The target is a DUF35 domain-containing protein from Burkholderiaceae: MDLDITQCTQCGLGLFPARYFCPRCGSNNWTRRAVESGTVMESTVVRHRAGERDAPPLYLATVRMNEGPMVVARLNAPVTDGAAVRLQVDANHCVVADAL

The starting design is an 80-residue minibinder: SKDEALAVIDRFIEEQEDNPDLREGALLMRKMLRSYSDDFSEDDFYEFLTNFQMMVMMIGGPEDREAAERLMERMRALFN

Predicted starting complex, target first:
């Protein structure tokens, strides 16, 4: 699925998460905008709890969307800071990032 | 303020001594919080909180969710 942000049609402010009124101009006129890619700012690895010994580690990153907002994403493989990534949403509504 | 939000997350990280997964996720989120400008707007605050909640959902069990709700309550108190 695509990752979307909302963008105010009056003033152009892009937000994540969505708000009912634009905090900059007060408009309630929004459009949805697909976010395709971003840049990894920081990343880390999280291991699953005890009892899930054979589960793969969870790689997490903070990613700055090219549109400006930041989002936390699961990485399918570890990457370096500053890497360009493609952003998508999985079936569980988690943001997933893949190296470009 | 950004400094107050950082103090809240630092305390949360300290409280997660027995939960290294959530502690590691919180350390990542602290770096995100530090990256905001010192003007630290209401937009930045809601972006941060939404992402913190998403991080917890990616990691965690019900105990993690409970701990995160306590953090989010402390954070919301900073903004009313």
């Amino acid at each position: 699925m695509d990752l979307d942000i909302t963008q105010c049609t009056q003033c152009g402010l892009g937000l994540f998460p969505a708000r009912y009124f634009c905090p900059r101009c007060g408009s309630n006129n929004w459009t949805r905008r697909a976010v395709e890619s971003g840049t990894v700012m920081e990343s880390t690895v999280v291991r699953h709890r005890a009892g899930e010994r054979d589960a793969p580690p969870l790689y997490l990153a903070t990613v700055r969307m090219n549109e400006g907002p930041m989002v936390v994403a699961r990485l399918n493989a570890p990457v370096t800071d500053g890497a360009a990534v493609r952003l998508q949403v999985d079936a569980n509504h988690c943001v997933v990032a893949d190296a470009l | 303020s950004k400094d107050e939000a950082l103090a809240v997350i630092d305390r949360f990280i300290e409280e997660q001594e027995d939960n290294p997964d959530l502690r590691e996720g919180a350390l990542l989120m602290r770096k995100m919080l530090r990256s905001y400008s010192d003007d630290f707007s209401e937009d930045d605050f809601y972006e941060f909180l939404t992402n913190f909640q998403m991080m917890v959902m990616m990691i965690g069990g019900p105990e993690d969710r409970e701990a995160a709700e306590r953090l989010m309550e402390r954070m919301r108190a900073l903004f009313n």

The site spans several strands and their neighboring loops. The binder's second helix lies across target Thr44, Val46, Leu60 and Thr62. Its third helix follows the exposed backbone of target Met70 to Val72 and meets a target loop bearing Pro17, Arg19 and Pro23. All structures here are computed rather than measured, so every effect on binding is a prediction. Each step changes the baseline, the best binder so far.

Step 1 makes Met32Val and Thr50Ile. Met32 rests against target Thr62 and Met70, and Thr50 against target Phe16 and Pro17. After these changes, the binder is predicted to lose affinity relative to the baseline. Val32 keeps the same partners, but Ile50 only grazes the loop. Looser packing there may contribute, although neither change is tested alone.

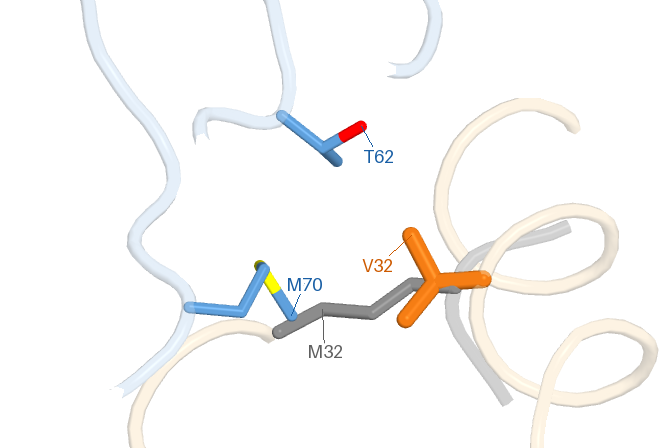
Met32Val beside target Thr62 and Met70, with the old side chain gray, the new one orange and target residues blue. Here and below, any dashes link polar atoms that lie close in one sampled model; only those that persist from model to model count as bonds in the text.

Step 2 pairs Glu24Leu with Asn51Met. Glu24 hydrogen-bonds to target Thr44, and Asn51 to the backbone of target Met70 and Val72. With this variant, binding is expected to decrease. Leu24 touches only target Val46, and Met51 packs along the strands without the backbone bonds. Nonpolar contact apparently fails to repay the lost hydrogen bonding.

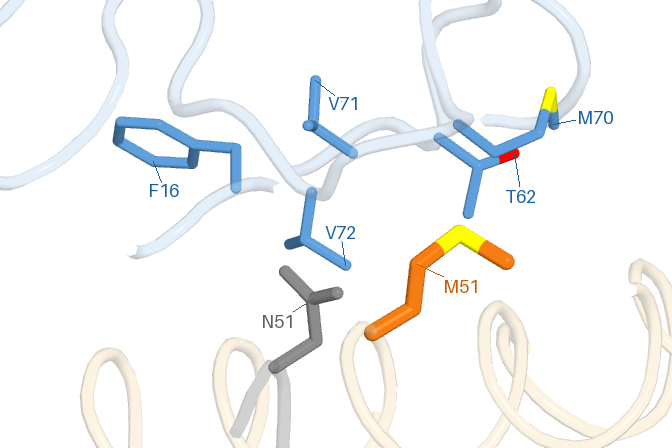
Asn51Met near target Thr62, Met70, Val71 and Val72.

Step 3 tries Tyr36Ser and Asn51Arg. Tyr36 leans on target Met70, whose backbone Asn51 engages. In predicted binding, the pair is a setback. Ser36 has no lasting contact, while Arg51 bonds to the backbone of target Phe16 and Met70, giving up the bond to Val72. Arginine may be too long for this spot, and packing around target Met70 also thins.

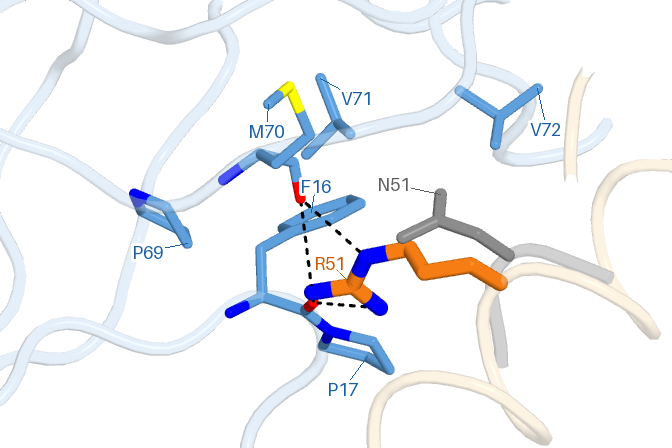
Asn51Arg among target Phe16, Met70, Val71 and Val72.

Step 4 combines Glu24Thr, Asp43Ala and Asn51Ser. Glu24 and Asn51 make the hydrogen bonds already described, and Asp43 forms a salt bridge with target Arg19. If these changes are made, modeled binding is likely to be better, and all three enter the baseline. Thr24 packs against target Thr44 and Val46, Ala43 touches target Pro23, and Ser51 makes little contact. Binder Tyr46 gains contact with target Leu15 and a bond to the backbone of target Pro17. The smaller side chains may let the helix settle against the loop.

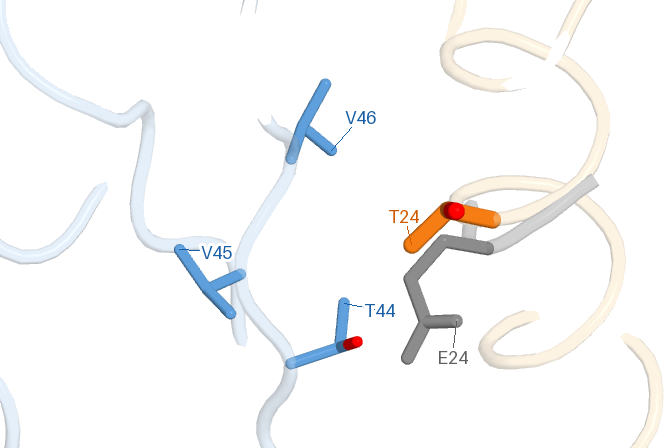
Glu24Thr alongside target Thr44, Val45 and Val46.

Step 5 makes Leu28Phe, Met32Gln and Tyr46Ile. Leu28 spans target residues 42 to 44 and 60 to 62, Met32 covers target Thr62 and Met70, and Tyr46 bonds to the backbone of target Pro17 and Ala18. The predicted effect on binding is strongly unfavorable. Phe28 retains its neighbors, but Gln32 leaves target Met70 and Ile46 touches only target Pro23. Lost hydrophobic cover and lost hydrogen bonds are both plausible costs.

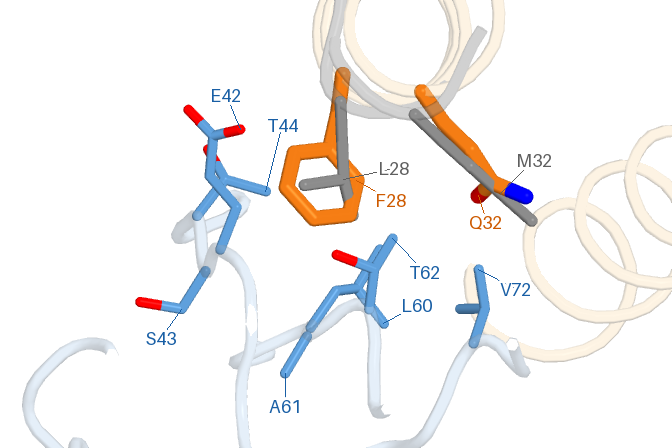
Leu28Phe and Met32Gln over target Glu42, Thr44, Leu60 and Thr62.

Step 6 introduces Thr24Trp, Glu42Phe, Glu47Trp and Met54Gly. Thr24 touches target Thr44 and Val46, binder Glu42 pairs with target Arg19, Glu47 bonds to the backbone of target Met70, and Met54 meets target Cys94. After these changes, the binder shows a large loss in computed affinity. No reliable bound arrangement emerges, so crowding by the aromatic rings is only a conjecture.

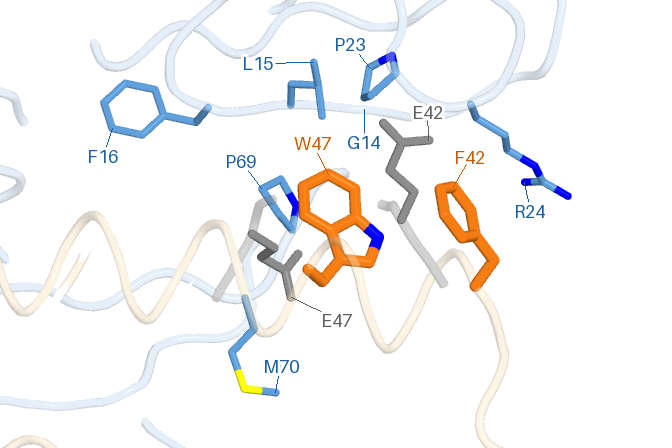
Glu47Trp and Glu42Phe with target Leu15, Pro23, Pro69 and Met70.

Step 7 applies Leu28Val and Tyr46Glu, to the leucine that spans two target strands and the tyrosine that grips the loop backbone. Binding of this variant is expected to fall sharply. Val28 reaches only target Thr44. Glu46 forms a salt bridge with target Arg19, while binder Glu42 loses its own. Valine seems too short to cover the patch, and the new bridge merely replaces an old one.

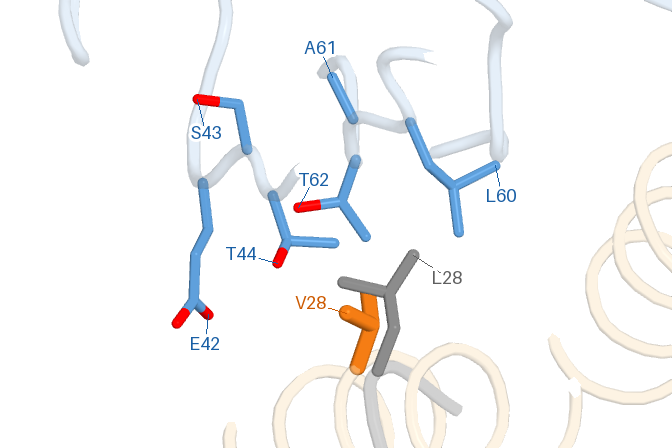
Leu28Val facing target Glu42 to Thr44 and Leu60 to Thr62.

Step 8 brings together Lys31Arg, Met32Asn, Tyr46Leu and Met54Gln. On the target, the old residues touch Glu42, Thr62 and Met70, the Pro17 loop, and Cys94, respectively. In predicted binding, this set falls far behind the baseline. Arg31 keeps its partner and Gln54 bonds to the backbone of target Val72, but Asn32 leaves target Met70 and Leu46 meets only target Pro23. The resemblance to step 5 suggests similar costs.

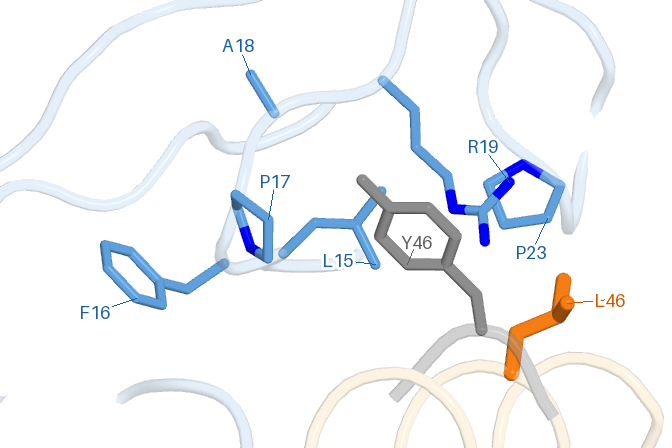
Tyr46Leu beside target Leu15, Pro17, Arg19 and Pro23.

Step 9 makes Thr50Gly, Ser51Asn, Pro62Ala and Asp64Ser. Thr50 rests on target Pro17, Ser51 skims the strand edge, and the other two have no persistent contact. If these changes are made, binding is predicted to be poorer. Asn51 recovers its backbone bonds, but Gly50 hardly reaches target Pro17, and Tyr46 loses its bond to that residue. Glycine may loosen the helix as well as its packing.

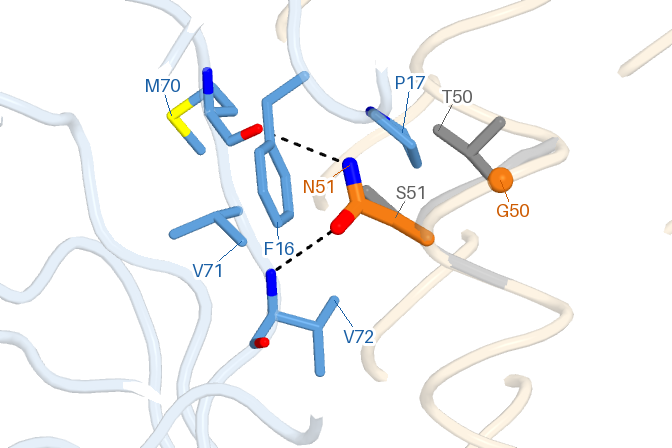
Ser51Asn and Thr50Gly with target Phe16, Pro17, Met70 and Val72.

Step 10 tries Asp21Leu and Tyr36Pro. Asp21 contacts target Val46 and His48, and Tyr36 contacts target Met70. When the pair is assessed for binding, the prediction is strongly unfavorable. The binder cannot be placed with confidence, leaving no contacts to interpret. Proline might distort the loop joining the two binding helices.

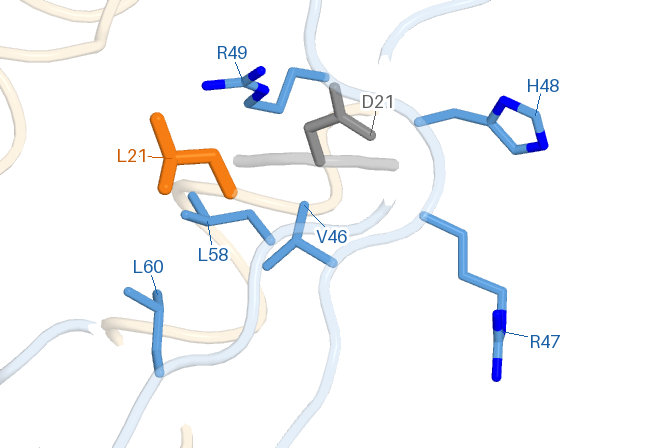
Asp21Leu near target Val46, Arg47, His48 and Arg49.

Step 11 introduces Arg34Ala and Ala68Gly, at positions with no steady hold on the target. After these changes, the binder is predicted to gain affinity, and both join the baseline. Neither new residue engages the target, though binder Ser51 now packs against target Val72. That small difference does not readily explain the result.

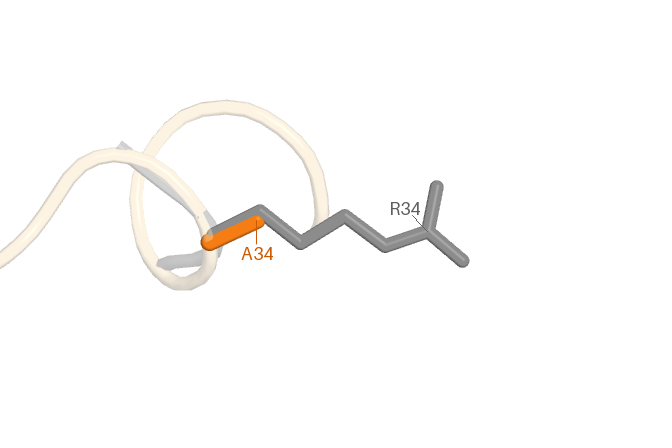
Arg34Ala, with no target residue close enough to be drawn.

Step 12 combines Leu28Asn, Ala43Tyr, Met58Leu and Ile59Met. Leu28 covers its two strands, Ala43 touches target Pro23, and Ile59 brushes target Leu58. Met58 nestles among target Leu60, Val72, Ala73, Arg74 and Cys94. For this variant, binding is expected to decrease greatly. The modeled complex is too uncertain to read, but a polar residue in place of the well-packed Leu28 is one possible cause.

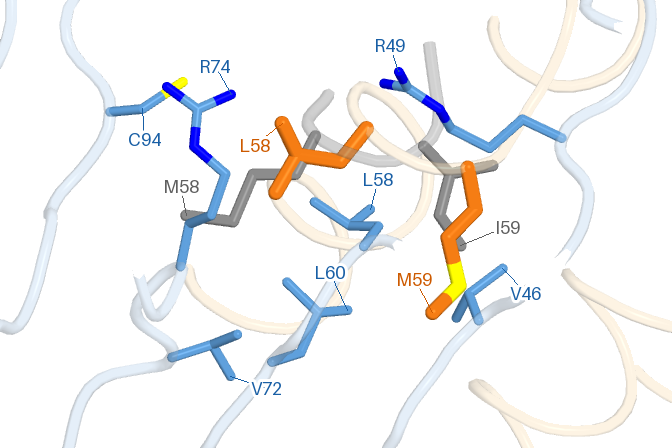
Met58Leu and Ile59Met among target Leu58, Leu60, Val72 and Cys94.

Step 13 pairs Met32Phe with Tyr46Asp. Met32 lies on target Thr62 and Met70, while Tyr46 packs along the loop and bonds to its backbone. In computed binding, the pair is a move backward. Phe32 keeps both partners. Asp46 replaces binder Glu42 as the salt-bridge partner of target Arg19, to which Thr50 now also bonds. This network may not repay the tyrosine's contacts here, or phenylalanine may fit less well.

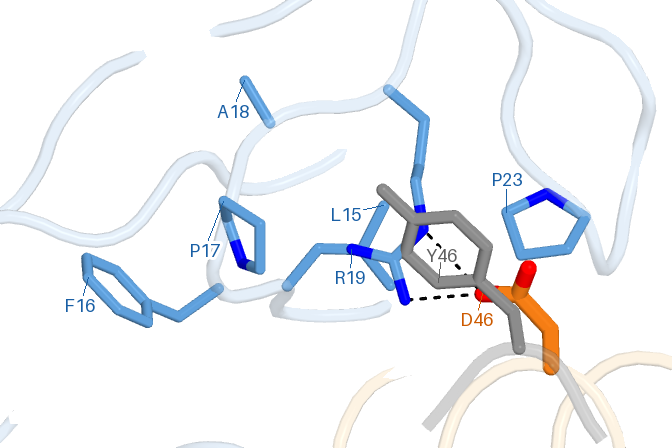
Tyr46Asp against target Pro17, Ala18, Arg19 and Pro23.

Step 14 makes Met32Leu and Met58Trp. The first methionine touches target Thr62 and Met70, and the second sits among target Leu60, Val72, Ala73, Arg74 and Cys94. If both are replaced, predicted binding is much poorer. Leu32 preserves its contacts, whereas Trp58 trades target Val72 and Ala73 for target Leu58 and Val96. The rigid ring probably cannot settle where flexible methionine does.

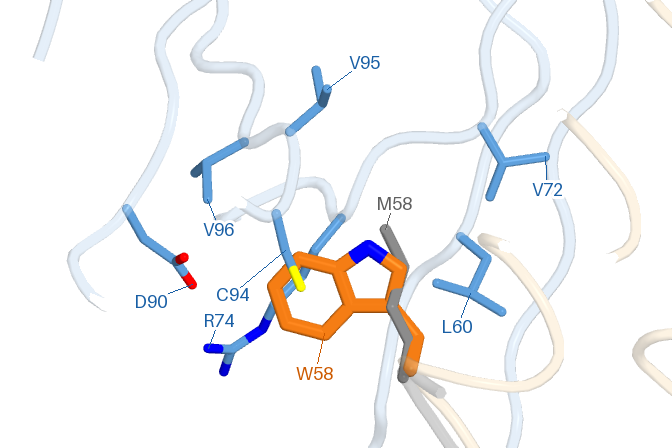
Met58Trp with target Leu60, Val72, Arg74, Cys94 and Val96.

Step 15 tries Ser41Thr, Tyr46Asp and Arg65Ala. Of the old residues, only Tyr46 consistently touches the target, along the Pro17 loop. The computed verdict on binding is unfavorable. Asp46 and Thr50 again engage target Arg19, while Thr41 and Ala65 stay off the interface. The repeat suggests that this salt bridge is not by itself enough to improve on tyrosine.

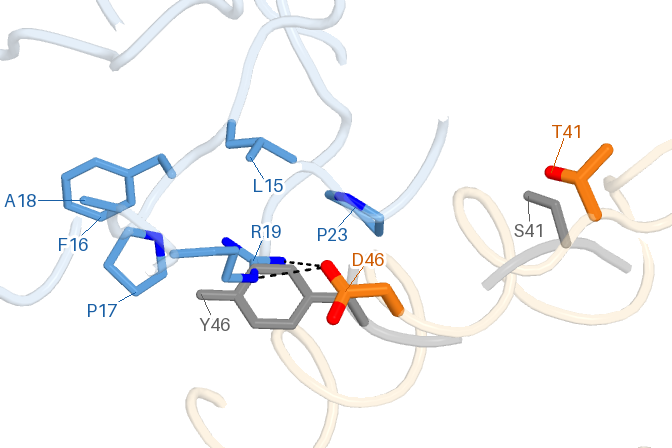
Tyr46Asp and Ser41Thr with target Leu15, Pro17, Arg19 and Pro23.

Step 16 introduces Leu28Asp, Tyr46Leu and Ser51Asn. Leu28 bridges the strands, Tyr46 holds the loop, and Ser51 touches target Val72. After these changes, the binder is expected to suffer a large loss in affinity. No dependable placement is found. Burying a negative charge at position 28, beside target Glu42, would plausibly be costly.

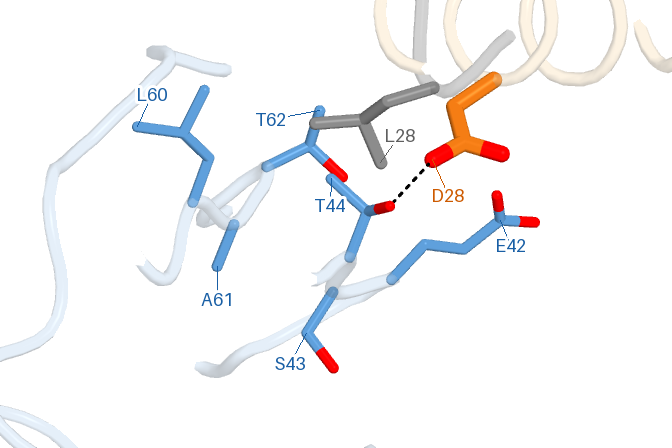
Leu28Asp over target Glu42, Thr44, Leu60 and Thr62.

Step 17 combines Asp18Gly, Phe45Asn, Tyr46Asp and Ser51Asn. Asp18 and Phe45 lack stable target contacts, Tyr46 bonds to the loop backbone, and Ser51 rests on target Val72. With this variant, binding is expected to increase, and all four changes pass into the baseline. Asp46 and Thr50 engage target Arg19, while Asn51 bonds to the backbone of target Met70 and Val72. Securing loop and strand together may explain the contrast with steps 13 and 15, although Gly18 and Asn45, still off the interface, could act indirectly.

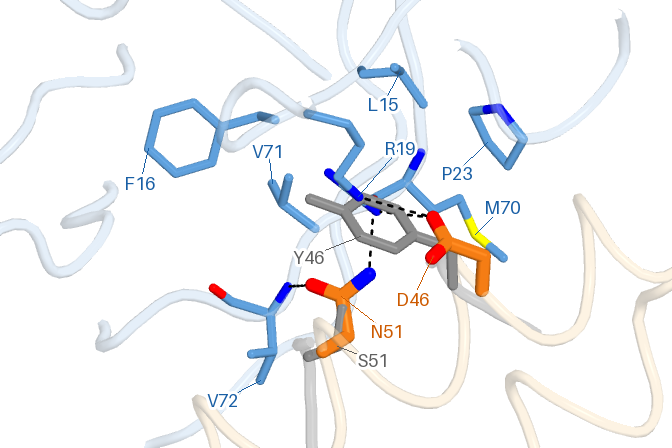
Tyr46Asp and Ser51Asn with target Arg19, Pro23, Met70 and Val72.

Step 18 makes Thr24Glu, Asp46Tyr and Asn51Gln. Thr24 touches target Thr44 and Val46, Asp46 pairs with target Arg19, and Asn51 holds the strand edge. In predicted binding, the set is a loss relative to the baseline. Glu24 and Tyr46 hydrogen-bond to target Thr44 and Arg19, respectively, but the salt bridge is gone. Gln51 bonds to the backbone of target Phe16 and Val72, and binder Glu47 releases target Met70. The longer amide may disturb alignment along the strand.

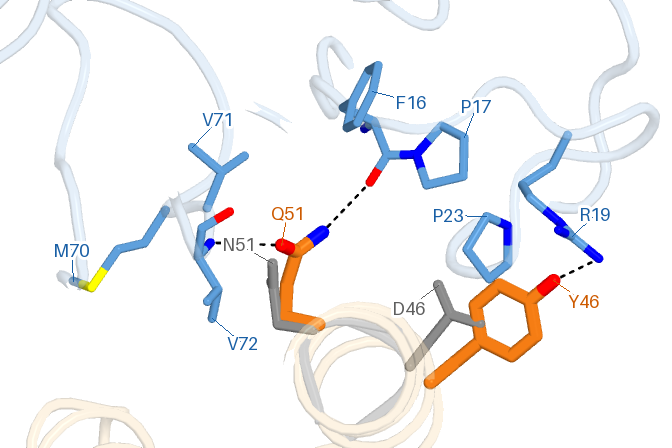
Asn51Gln and Asp46Tyr with target Phe16, Arg19, Met70 and Val72.

Step 19 tries Met32Phe, Asn51Ser and Met57Gln. Met32 covers target Thr62 and Met70, Asn51 bonds to the strand backbone, and Met57 grazes target Cys94. If these changes are made, modeled binding is likely to be far poorer. Phe32 keeps its partners, while Ser51 and Gln57 make only faint contact. Serine was tolerated in step 4, so the asparagine's bonds may matter more once Tyr46 is absent, though the other changes could share the blame.

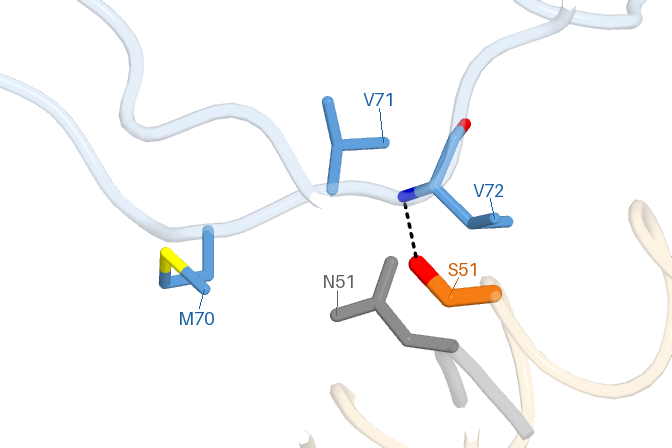
Asn51Ser beside target Met70, Val71 and Val72.

The best design overall comes from step 17 and is predicted to bind far better than the start: SKDEALAVIDRFIEEQEGNPDLRTGALLMRKMLASYSDDFSEADNDEFLTNFQMMVMMIGGPEDREAGERLMERMRALFN

It carries Asp18Gly, Glu24Thr, Arg34Ala, Asp43Ala, Phe45Asn, Tyr46Asp and Ala68Gly, with the original Asn51 restored, and its interface is modeled with confidence.

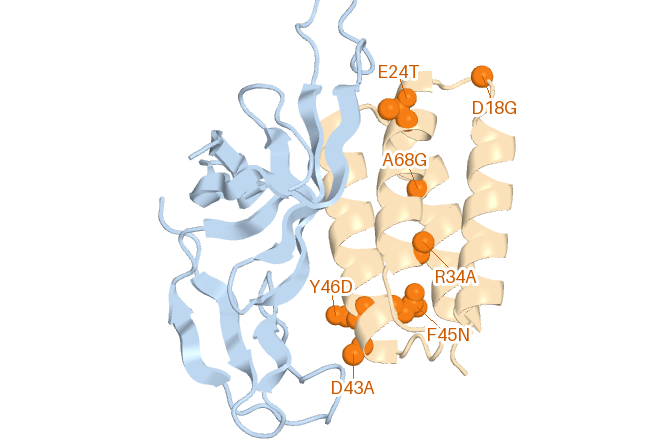
The whole final complex, with the target pale blue, the binder pale orange and side chains that differ from the start as orange spheres.

Because the changes come in groups, the preference at any one position is an inference. Over the target's strands, the predictions favor medium-sized hydrophobic side chains: Leu28 across target Thr44, Leu60 and Thr62, Met32 on target Met70, and Met58 among target Leu60, Val72 and Cys94. Compact Thr24 and Ala43 suit the margins.

The predictions also favor two polar anchors used together. Asn51, supported by Glu47, bonds to the exposed strand backbone, while Asp46 and Thr50 hold target Arg19. Tyrosine is the preferred residue at position 46 when serine occupies position 51. The designs that fare worse argue against short or polar residues at binder position 28, polar amides at 32, aliphatic residues at 46, replacement of Thr50, long side chains at 51 and a bulky ring at 58.